# Designing a minibinder against a Bet v I/major latex protein domain

The target is a Bet v I/major latex protein domain-containing protein from Acereae, possibly just one domain of it.

Target sequence: MSKCGKVSADVEIKSPGDKFHEMVACKPYLLSKCSPEAIQTVDLLEGQWGKQGYIACWNFSFDGKPSKNTTIAEELDFKNKSGTWKTIEGNLTELYKNFKIILQVTSSEENGSSLAKWTLEYEKLNDNAPDPTTMLQILVDYGKRADAYLTQALLQCN

Starting binder, 64 residues: MSKEEIIAELQAQLFQAEDDFVLAMFAAEKAESPEDKKTALKRASEQFKRMDELEQQIAEVRNQ

The predicted pose of the binder on its target:
């Protein structure tokens, strides 16, 4: 019936939400330097890191196989701590069109923690295309590592 | 120095601080004692603050 799909995952983060959002939006290459098992490199192809419209190439492992995802940062909103990256080239285009990775960070006023919501929006090119749950898990794991590094580094500062 | 040359120098310092941050976090992950881990995390925090400072300086130079 509809080929449009959407999957989401929530990750509780302990680091400040603005710092988490800044690391993901402005320095996505940083964690690939630490542990390249899932994401080997993130290369800037056009524009400037942290500026809307930048184009980056993600070289990552998908089911043990090398994959590429070239994205454009369609929207970066530092006030609301959100971002949208649209796939423009790479292995995902074999199964999906209009593939978007969306991050929204929101703060909990009650306990001072934040929530990072990763959303994938896409249109399947055929009914047999699976939901991209493996890609969603890669983003969740990436975010957990970013949060762990920020939390540990900032706690020692205080 | 030109505006472009100042920004290039600050960006080089930023890349170095980023590498040092990552190296410090690796050292913290591999530390065998709580004392060594705390020392590595302090270095990581220092480099993270240095990254923020350099980004602010770059932005200031671009705004003139």
């Amino acid at each position: 019936m509809s080929k449009c799909g959407k999957v989401s995952a929530d990750v509780e983060i302990k680091s400040p939400g603005d710092k988490f959002h800044e690391m993901v939006a402005c320095k996505p290459y940083l964690l690939s330097k630490c542990s390249p098992e899932a994401i080997q490199t993130v290369d800037l192809l056009e524009g400037q890191w942290g500026k809307q419209g930048y184009i980056a190439c993600w070289n990552f492992s998908f089911d043990g196989k090398p994959s590429k995802n070239t994205t454009i940062a369609e929207e970066l909103d530092f006030k609301n701590k959100s971002g949208t990256w649209k796939t423009i080239e790479g292995n995902l285009t074999e199964l999906y069109k209009n593939f978007k990775i969306i991050l929204q960070v929101t703060s909990s006023e009650e306990n001072g923690s934040s929530l990072a919501k990763w959303t994938l929006e896409y249109e399947k090119l055929n009914d047999n295309a699976p939901d991209p749950t493996t890609m969603l898990q890669i983003l969740v794991d990436y975010g957990k590592r970013a949060d762990a590094y920020l939390t540990q580094a900032l706690l020692q500062c205080n | 120095m030109s505006k472009e040359e100042i920004i290039a120098e600050l960006q080089a310092q930023l890349f170095q601080a980023e590498d040092d941050f990552v190296l410090a976090m690796f050292a913290a992950e591999k530390a065998e004692s709580p004392e060594d881990k705390k020392t590595a995390l302090k270095r990581a925090s220092e480099q993270f603050k240095r990254m923020d400072e350099l980004e602010q300086q770059i932005a200031e130079v671009r705004n003139q």

The site is largely helical. It combines the target's positively charged Lys19, Lys27 and Lys33 with aromatic and nonpolar residues such as Tyr29, Leu30, Tyr149, Leu150, Ala153 and Leu154. Two binder helices lie against it.

All structures and outcomes here come from computational predictions of the interface, not from measurements. Each round makes replacements in the incumbent, the best binder so far, which changes only when a variant beats it.

## Round 1: Glu18→Tyr

Q: Is the target predicted to be bound less tightly after Glu18→Tyr?

A: Yes, less tightly. On the binder's first helix, Glu18 forms a salt bridge with target Lys27, hydrogen-bonds to Tyr29 and rests against Tyr29 and Leu30. The variant cannot be placed reliably, perhaps because tyrosine lacks the charge that anchors this spot.

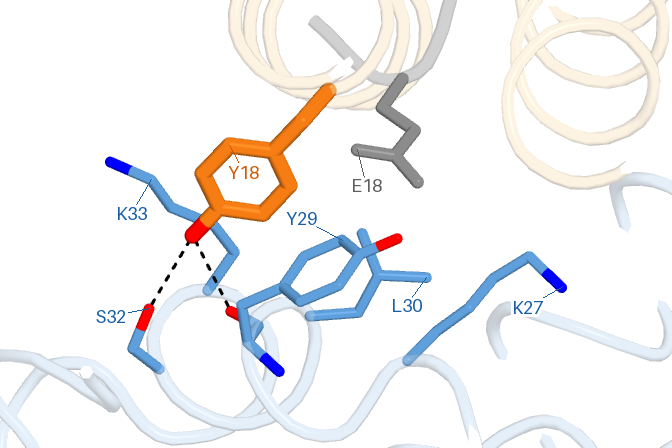
Glu18→Tyr near target Lys27, Tyr29 and Leu30, with the old side chain gray, the new one orange and target residues blue. Only one of the repeated predictions is pictured each time, with dashes for its possible hydrogen bonds; the text counts only contacts that most of the models share.

## Round 2: Asp52→Glu

Q: Could you say whether the binder is expected to attach better after Asp52→Glu?

A: No, about as before. From the second helix, either acid forms a salt bridge with target Lys19, so the extra length seems to add nothing. Asp52 stays.

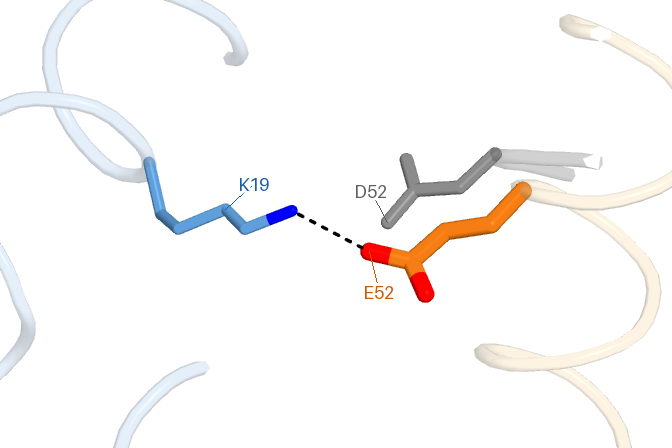
Asp52→Glu beside target Lys19.

## Round 3: Glu29→Lys

Q: Relative to the incumbent, is Glu29→Lys modelled as a tighter or a looser binder?

A: Looser. Glu29, on the first helix, lies against target Tyr149 and hydrogen-bonds to it. The variant has no dependable pose, but lysine cannot accept a hydrogen bond, and target Arg145 nearby may repel it.

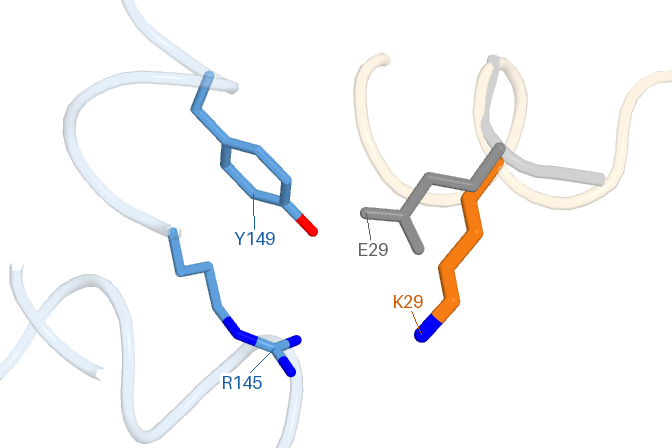
Glu29→Lys laid onto the earlier pose, near target Arg145 and Tyr149.

## Round 4: Phe26→Trp

Q: How does predicted affinity change with Phe26→Trp?

A: It holds steady. Phe26, on the first helix, only grazes target Lys33 and Tyr149. Tryptophan brushes these and Cys34, apparently without finding a surface to settle on. Phe26 remains.

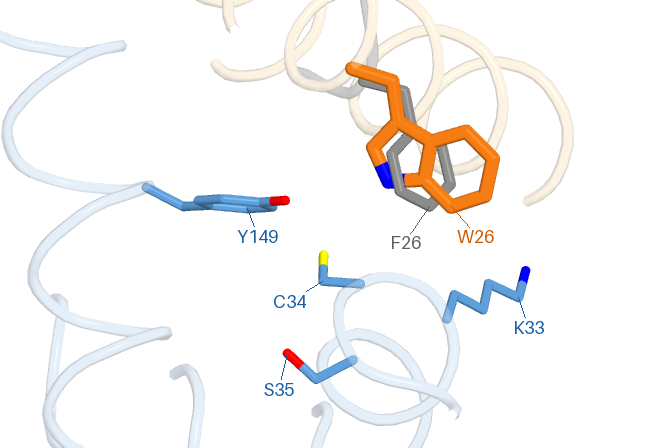
Phe26→Trp near target Lys33, Cys34 and Tyr149.

## Round 5: Glu55→Val

Q: Is Glu55→Val harmful or helpful to predicted binding?

A: Harmful, apparently. Glu55 reaches from the second helix to pair with target Lys27. The variant's placement is uncertain, but short, neutral valine cannot make that salt bridge and also suits a helix less well.

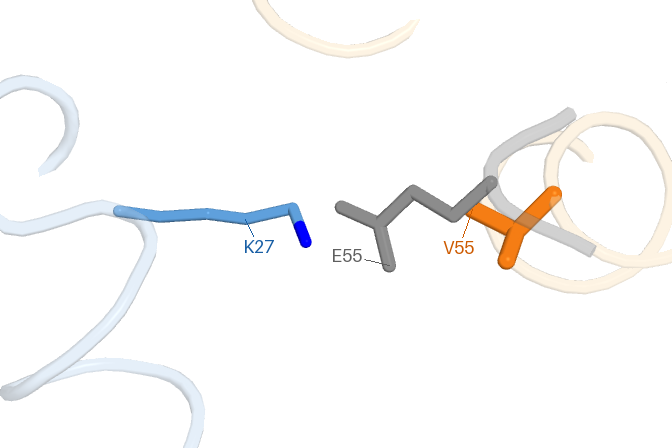
Glu55→Val beside target Lys27.

## Round 6: Glu18→Phe

Q: Should we expect the target to be bound less tightly after Glu18→Phe?

A: Yes, less tightly. No trustworthy pose emerges. Phenylalanine offers neither a charge for target Lys27 nor a hydrogen bond for Tyr29, and as with tyrosine, a ring seems a poor exchange.

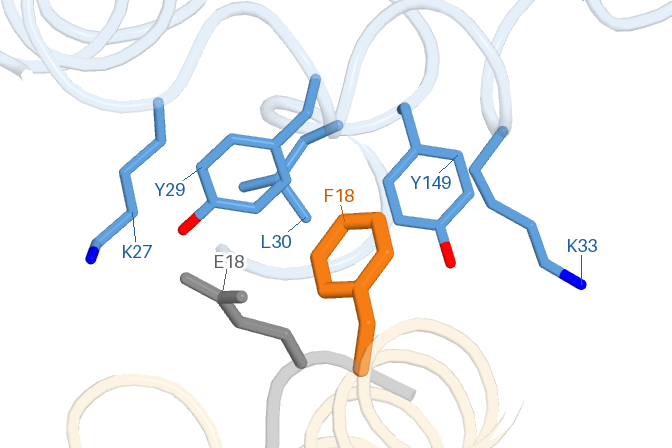
Glu18→Phe near target Lys27, Tyr29 and Leu30.

## Round 7: Phe26→Arg

Q: After Phe26→Arg, does the modelled binder attach better than before?

A: Yes, it attaches better. Where phenylalanine made only glancing contact, arginine lies against target Cys34. A long, flexible chain with a water-friendly tip may fit this edge of the interface better than either ring does. The incumbent now carries Arg26.

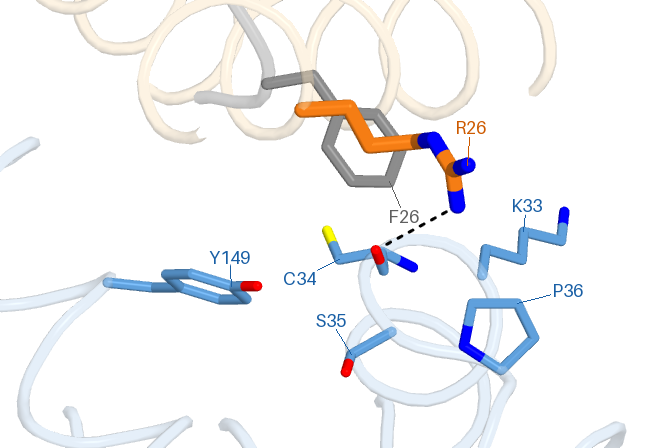
Phe26→Arg near target Lys33, Cys34 and Pro36.

## Round 8: Glu18→Arg, Val22→Gln, Glu55→Asp

Q: Do Glu18→Arg, Val22→Gln and Glu55→Asp give a tighter or a looser predicted binder?

A: Much looser, and no reliable pose is found. Arginine brings like charge toward target Lys27, while aspartate shortens that lysine's other partner. Glutamine makes position 22 polar where valine nestled against target Lys33 and Cys34. Any of these could contribute.

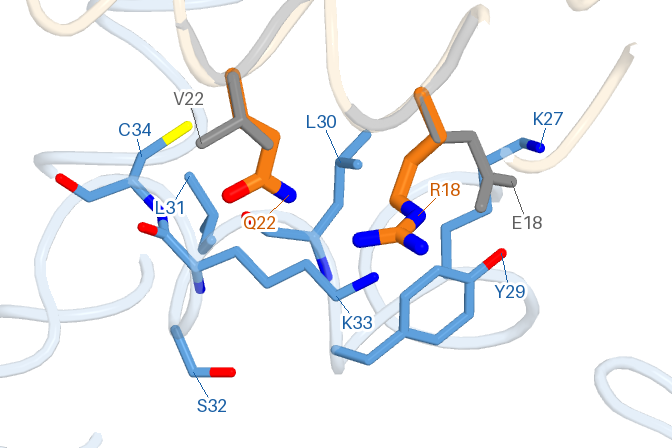
Glu18→Arg and Val22→Gln laid onto the earlier pose, near target Lys27, Tyr29, Lys33 and Cys34.

## Round 9: Glu18→Gln, Met25→Leu, Arg26→Tyr

Q: What happens to predicted affinity with Glu18→Gln, Met25→Leu and Arg26→Tyr?

A: It falls. Glutamine keeps glutamate's shape but loses the charge facing target Lys27. Leucine reshapes a side chain that touched target Cys34 and Tyr149, and tyrosine restores a ring at position 26. The pose is unresolved, and the effects cannot be separated.

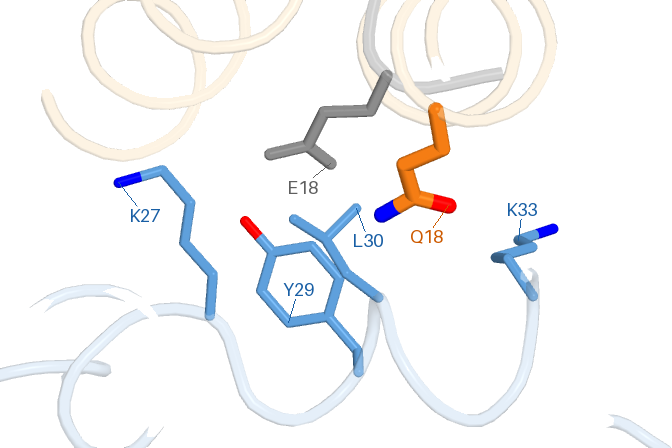
Glu18→Gln near target Lys27, Tyr29 and Leu30.

## Round 10: Ser45→Ala

Q: In the prediction, is Ser45→Ala harmful or helpful?

A: Neither, apparently. Ser45, on the second helix, touches target Ala153 and hydrogen-bonds to its backbone. Alanine gives that up and meets target Gln156. Binder Phe21 shifts from target Leu30 to Tyr149 and Ala153, and binder Asp19 settles against target Lys33, which may compensate. Ser45 is kept.

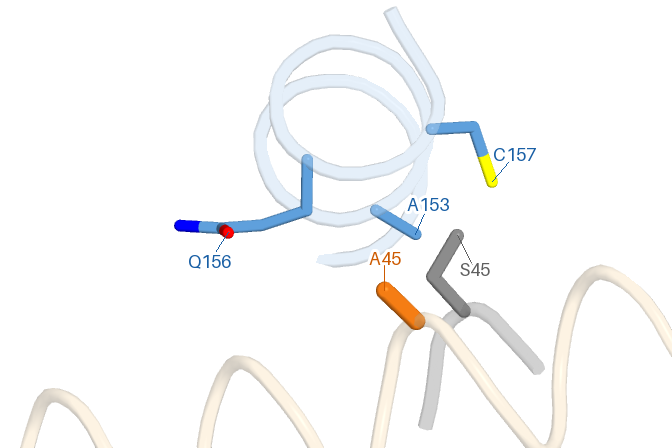
Ser45→Ala near target Ala153 and Gln156.

## Round 11: Phe48→Tyr

Q: Is the computed hold on the target less tight after Phe48→Tyr?

A: No, equally tight. Both rings extend from the second helix onto target Leu150 and Leu154, so the hydroxyl seems tolerated, although binder Glu18 loses its salt bridge to target Lys27. The incumbent is unchanged.

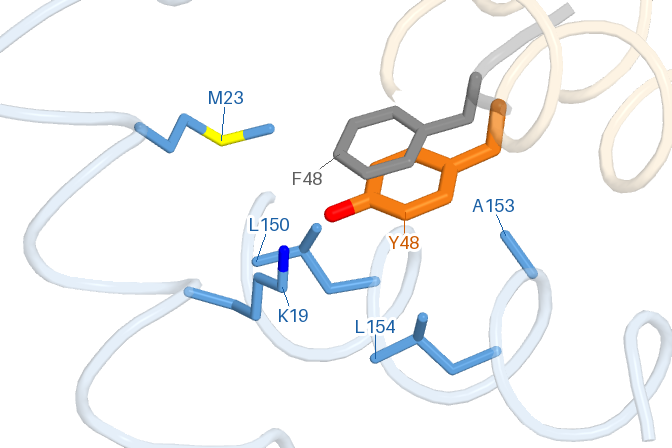
Phe48→Tyr near target Met23, Leu150 and Leu154.

## Round 12: Met25→Ile, Leu41→Gln, Phe48→Tyr

Q: Is the binder expected to attach better after Met25→Ile, Leu41→Gln and Phe48→Tyr?

A: Yes, it attaches better. Isoleucine keeps methionine's contacts with target Cys34 and Tyr149. On the second helix, Gln41 only skims target Gln152, where leucine sat closer. Tyr48 adds target Ala153 to its leucine contacts, while binder Asp52 loses its bridge to target Lys19. Tyrosine alone was neutral, so the gain presumably needs at least one other replacement. All three enter the incumbent.

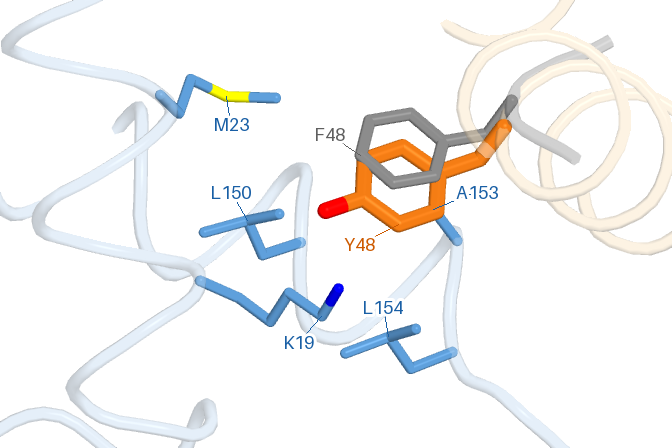
Phe48→Tyr near target Leu150, Ala153 and Leu154.

## Round 13: Glu18→Lys

Q: Compared with the incumbent, is Glu18→Lys predicted to bind more tightly or more loosely?

A: Far more loosely. Lysine still rests on target Tyr29 and Leu30, but the salt bridge to Lys27 and hydrogen bond to Tyr29 vanish. Binder Val22 and Ile25 leave target Cys34, and new contacts, such as binder Leu14 with target Tyr29, do not make up the loss. Glutamate's polar interactions seem to matter more than its packing.

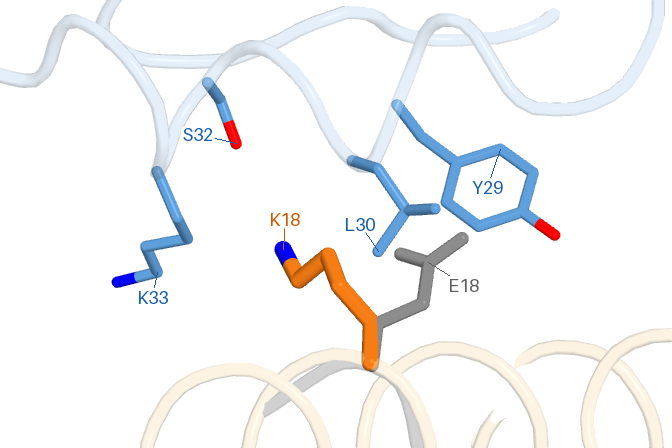
Glu18→Lys near target Tyr29 and Leu30, with the old binder laid onto the new pose.

## Round 14: Arg62→Glu

Q: Describe the change in predicted affinity from Arg62→Glu.

A: It rises sharply. Neither residue, near the end of the second helix, keeps contact with the target. Elsewhere, binder Arg26 gains packing on target Pro36 and a salt bridge with Glu37. A more negative binder may suit this lysine-rich site, but the contacts do not explain how the distant replacement acts. Glu62 joins the incumbent.

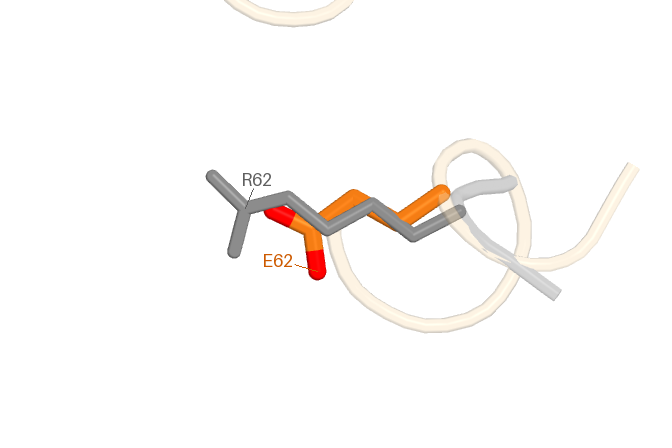
Arg62→Glu, with no target residue close enough to be drawn.

## Round 15: Ile25→Thr

Q: Does Ile25→Thr harm or help modelled binding?

A: It harms it greatly, apparently. Threonine keeps target Tyr149 and meets Gln152, but loses Cys34, as does binder Val22. Binder Glu18 trades its bonds with target Lys27 and Tyr29 for a salt bridge to Lys33. A larger nonpolar side chain at 25 probably keeps the first helix seated.

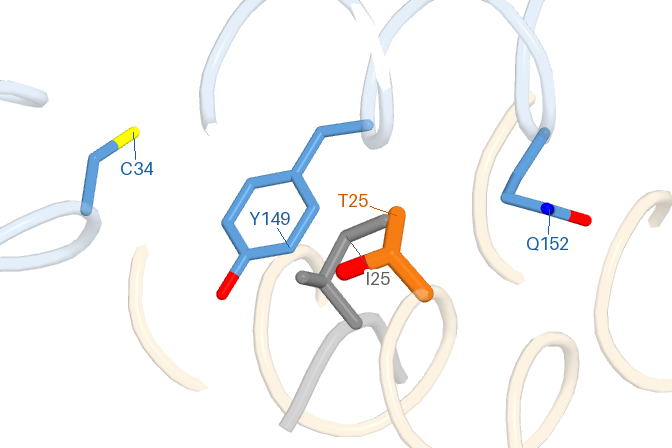
Ile25→Thr near target Cys34, Tyr149 and Gln152.

## Round 16: Glu29→Gln, Ser45→Ala, Tyr48→Phe

Q: Is the target predicted to be held less tightly after Glu29→Gln, Ser45→Ala and Tyr48→Phe?

A: Yes, much less tightly. Where Glu29 now simply leans on target Tyr149, glutamine hydrogen-bonds to it and to the Cys34 backbone. Binder Asp52 also regains target Lys19. However, Ala45 loses the hydrogen bond to target Ala153, and Phe48 lacks tyrosine's contact with target Met23. The swaps at 45 and 48 were each neutral in an earlier incumbent, which casts suspicion on the lost charge at 29 without isolating it.

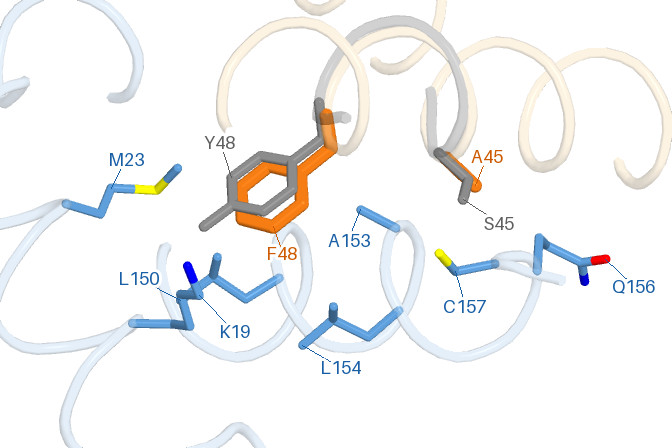
Tyr48→Phe and Ser45→Ala near target Met23, Leu150, Ala153 and Gln156.

## Round 17: Glu18→Leu, Phe21→Ile, Arg26→Lys

Q: Could you say whether predicted attachment improves with Glu18→Leu, Phe21→Ile and Arg26→Lys?

A: No, the binder attaches far less well, with no credible pose. Leucine cannot pair with target Lys27, isoleucine removes the ring lying on target Ala153, and lysine may not reproduce arginine's reach to target Glu37. Their separate shares are unknown.

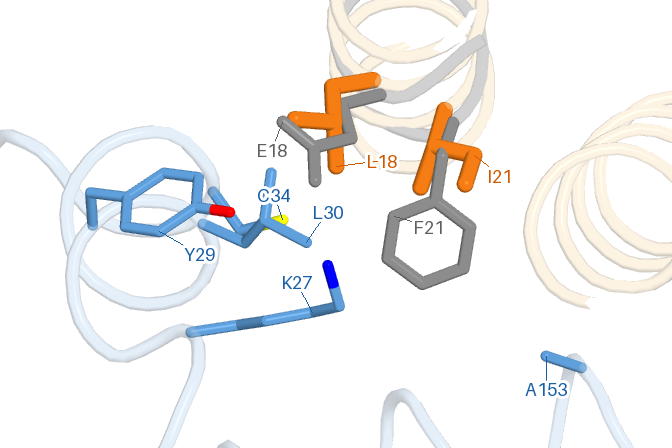
Glu18→Leu and Phe21→Ile laid onto the earlier pose, near target Lys27, Tyr29 and Ala153.

## Round 18: Gln41→Glu, Tyr48→Ile, Met51→Ile

Q: With Gln41→Glu, Tyr48→Ile and Met51→Ile, is the modelled binder tighter or looser than the incumbent?

A: Much looser, and its position is uncertain. Glutamate adds charge beside target Gln152. Isoleucine probably cannot span target Met23, Leu150, Ala153 and Leu154 as Tyr48 does, or follow target Lys27 as flexible Met51 does. No single cause is established.

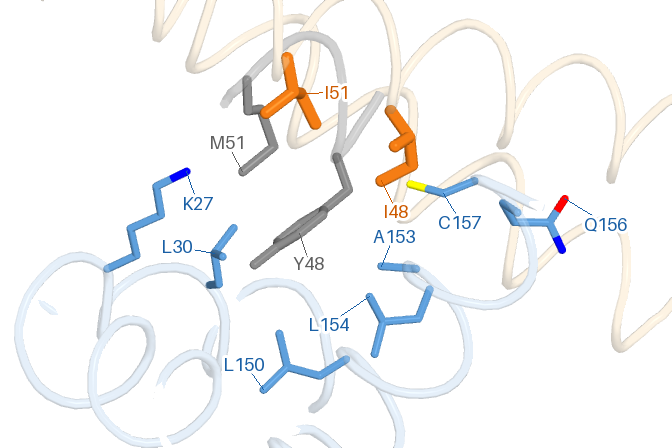
Tyr48→Ile and Met51→Ile near target Lys27, Leu150 and Leu154.

## Round 19: Glu18→Ser, Met51→Ala, Glu55→Met

Q: How does predicted affinity respond to Glu18→Ser, Met51→Ala and Glu55→Met?

A: It falls steeply, leaving no convincing pose. All three original side chains engage target Lys27, the acids by salt bridges and methionine by packing. Stripping them together plausibly outweighs any relief from removing Glu55's charge near target Glu22.

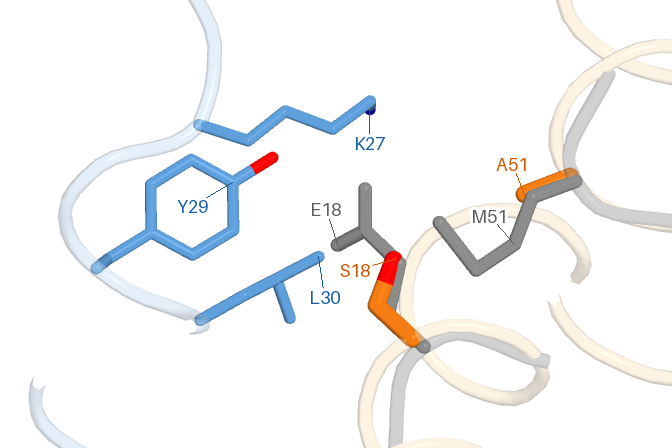
Glu18→Ser and Met51→Ala laid onto the earlier pose, near target Lys27, Tyr29 and Leu30.

## The resulting design

The best design is the incumbent from round 14, carrying Met25→Ile, Phe26→Arg, Leu41→Gln, Phe48→Tyr and Arg62→Glu. It is predicted to bind far better than the starting design, with a confidently modelled interface.

Final sequence: MSKEEIIAELQAQLFQAEDDFVLAIRAAEKAESPEDKKTAQKRASEQYKRMDELEQQIAEVENQ

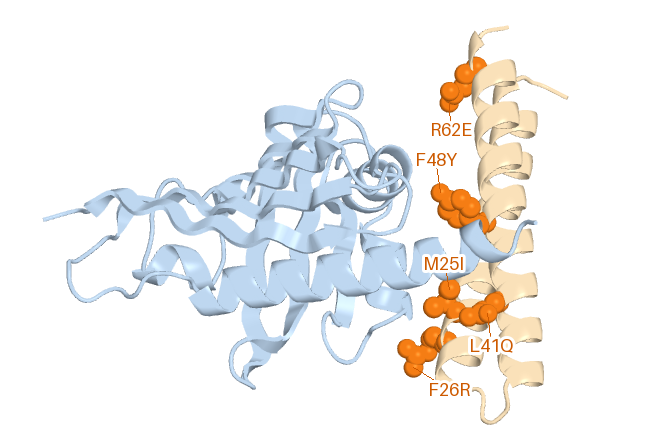
The final complex, with the target pale blue, the binder pale orange and side chains that differ from the start as orange spheres.

## What this target wants

The predictions favor glutamates at binder positions 18 and 55 to pair with target Lys27, with Met51 alongside. Glu18, which also hydrogen-bonds to target Tyr29, has the strongest support: every variant replacing it fares worse.

They also favor nonpolar packing, with binder Val22 and Ile25 on target Cys34, Phe21 on target Ala153, and an aromatic ring at 48 over target Leu150 and Leu154. At the edges, the preferred arrangement has binder Arg26 reaching target Cys34, Pro36 and Glu37, and binder Glu29 beside target Tyr149. Glutamate beats arginine at 62 without touching the target. Positions 45 and 52 tolerate the conservative swaps tried singly.

The predictions discourage positive charge at 18 or 29, loss of either acid facing target Lys27, and a small polar residue at 25. Extra aromatic bulk at 26 brings no predicted gain, and added hydrogen bonds do not guarantee one.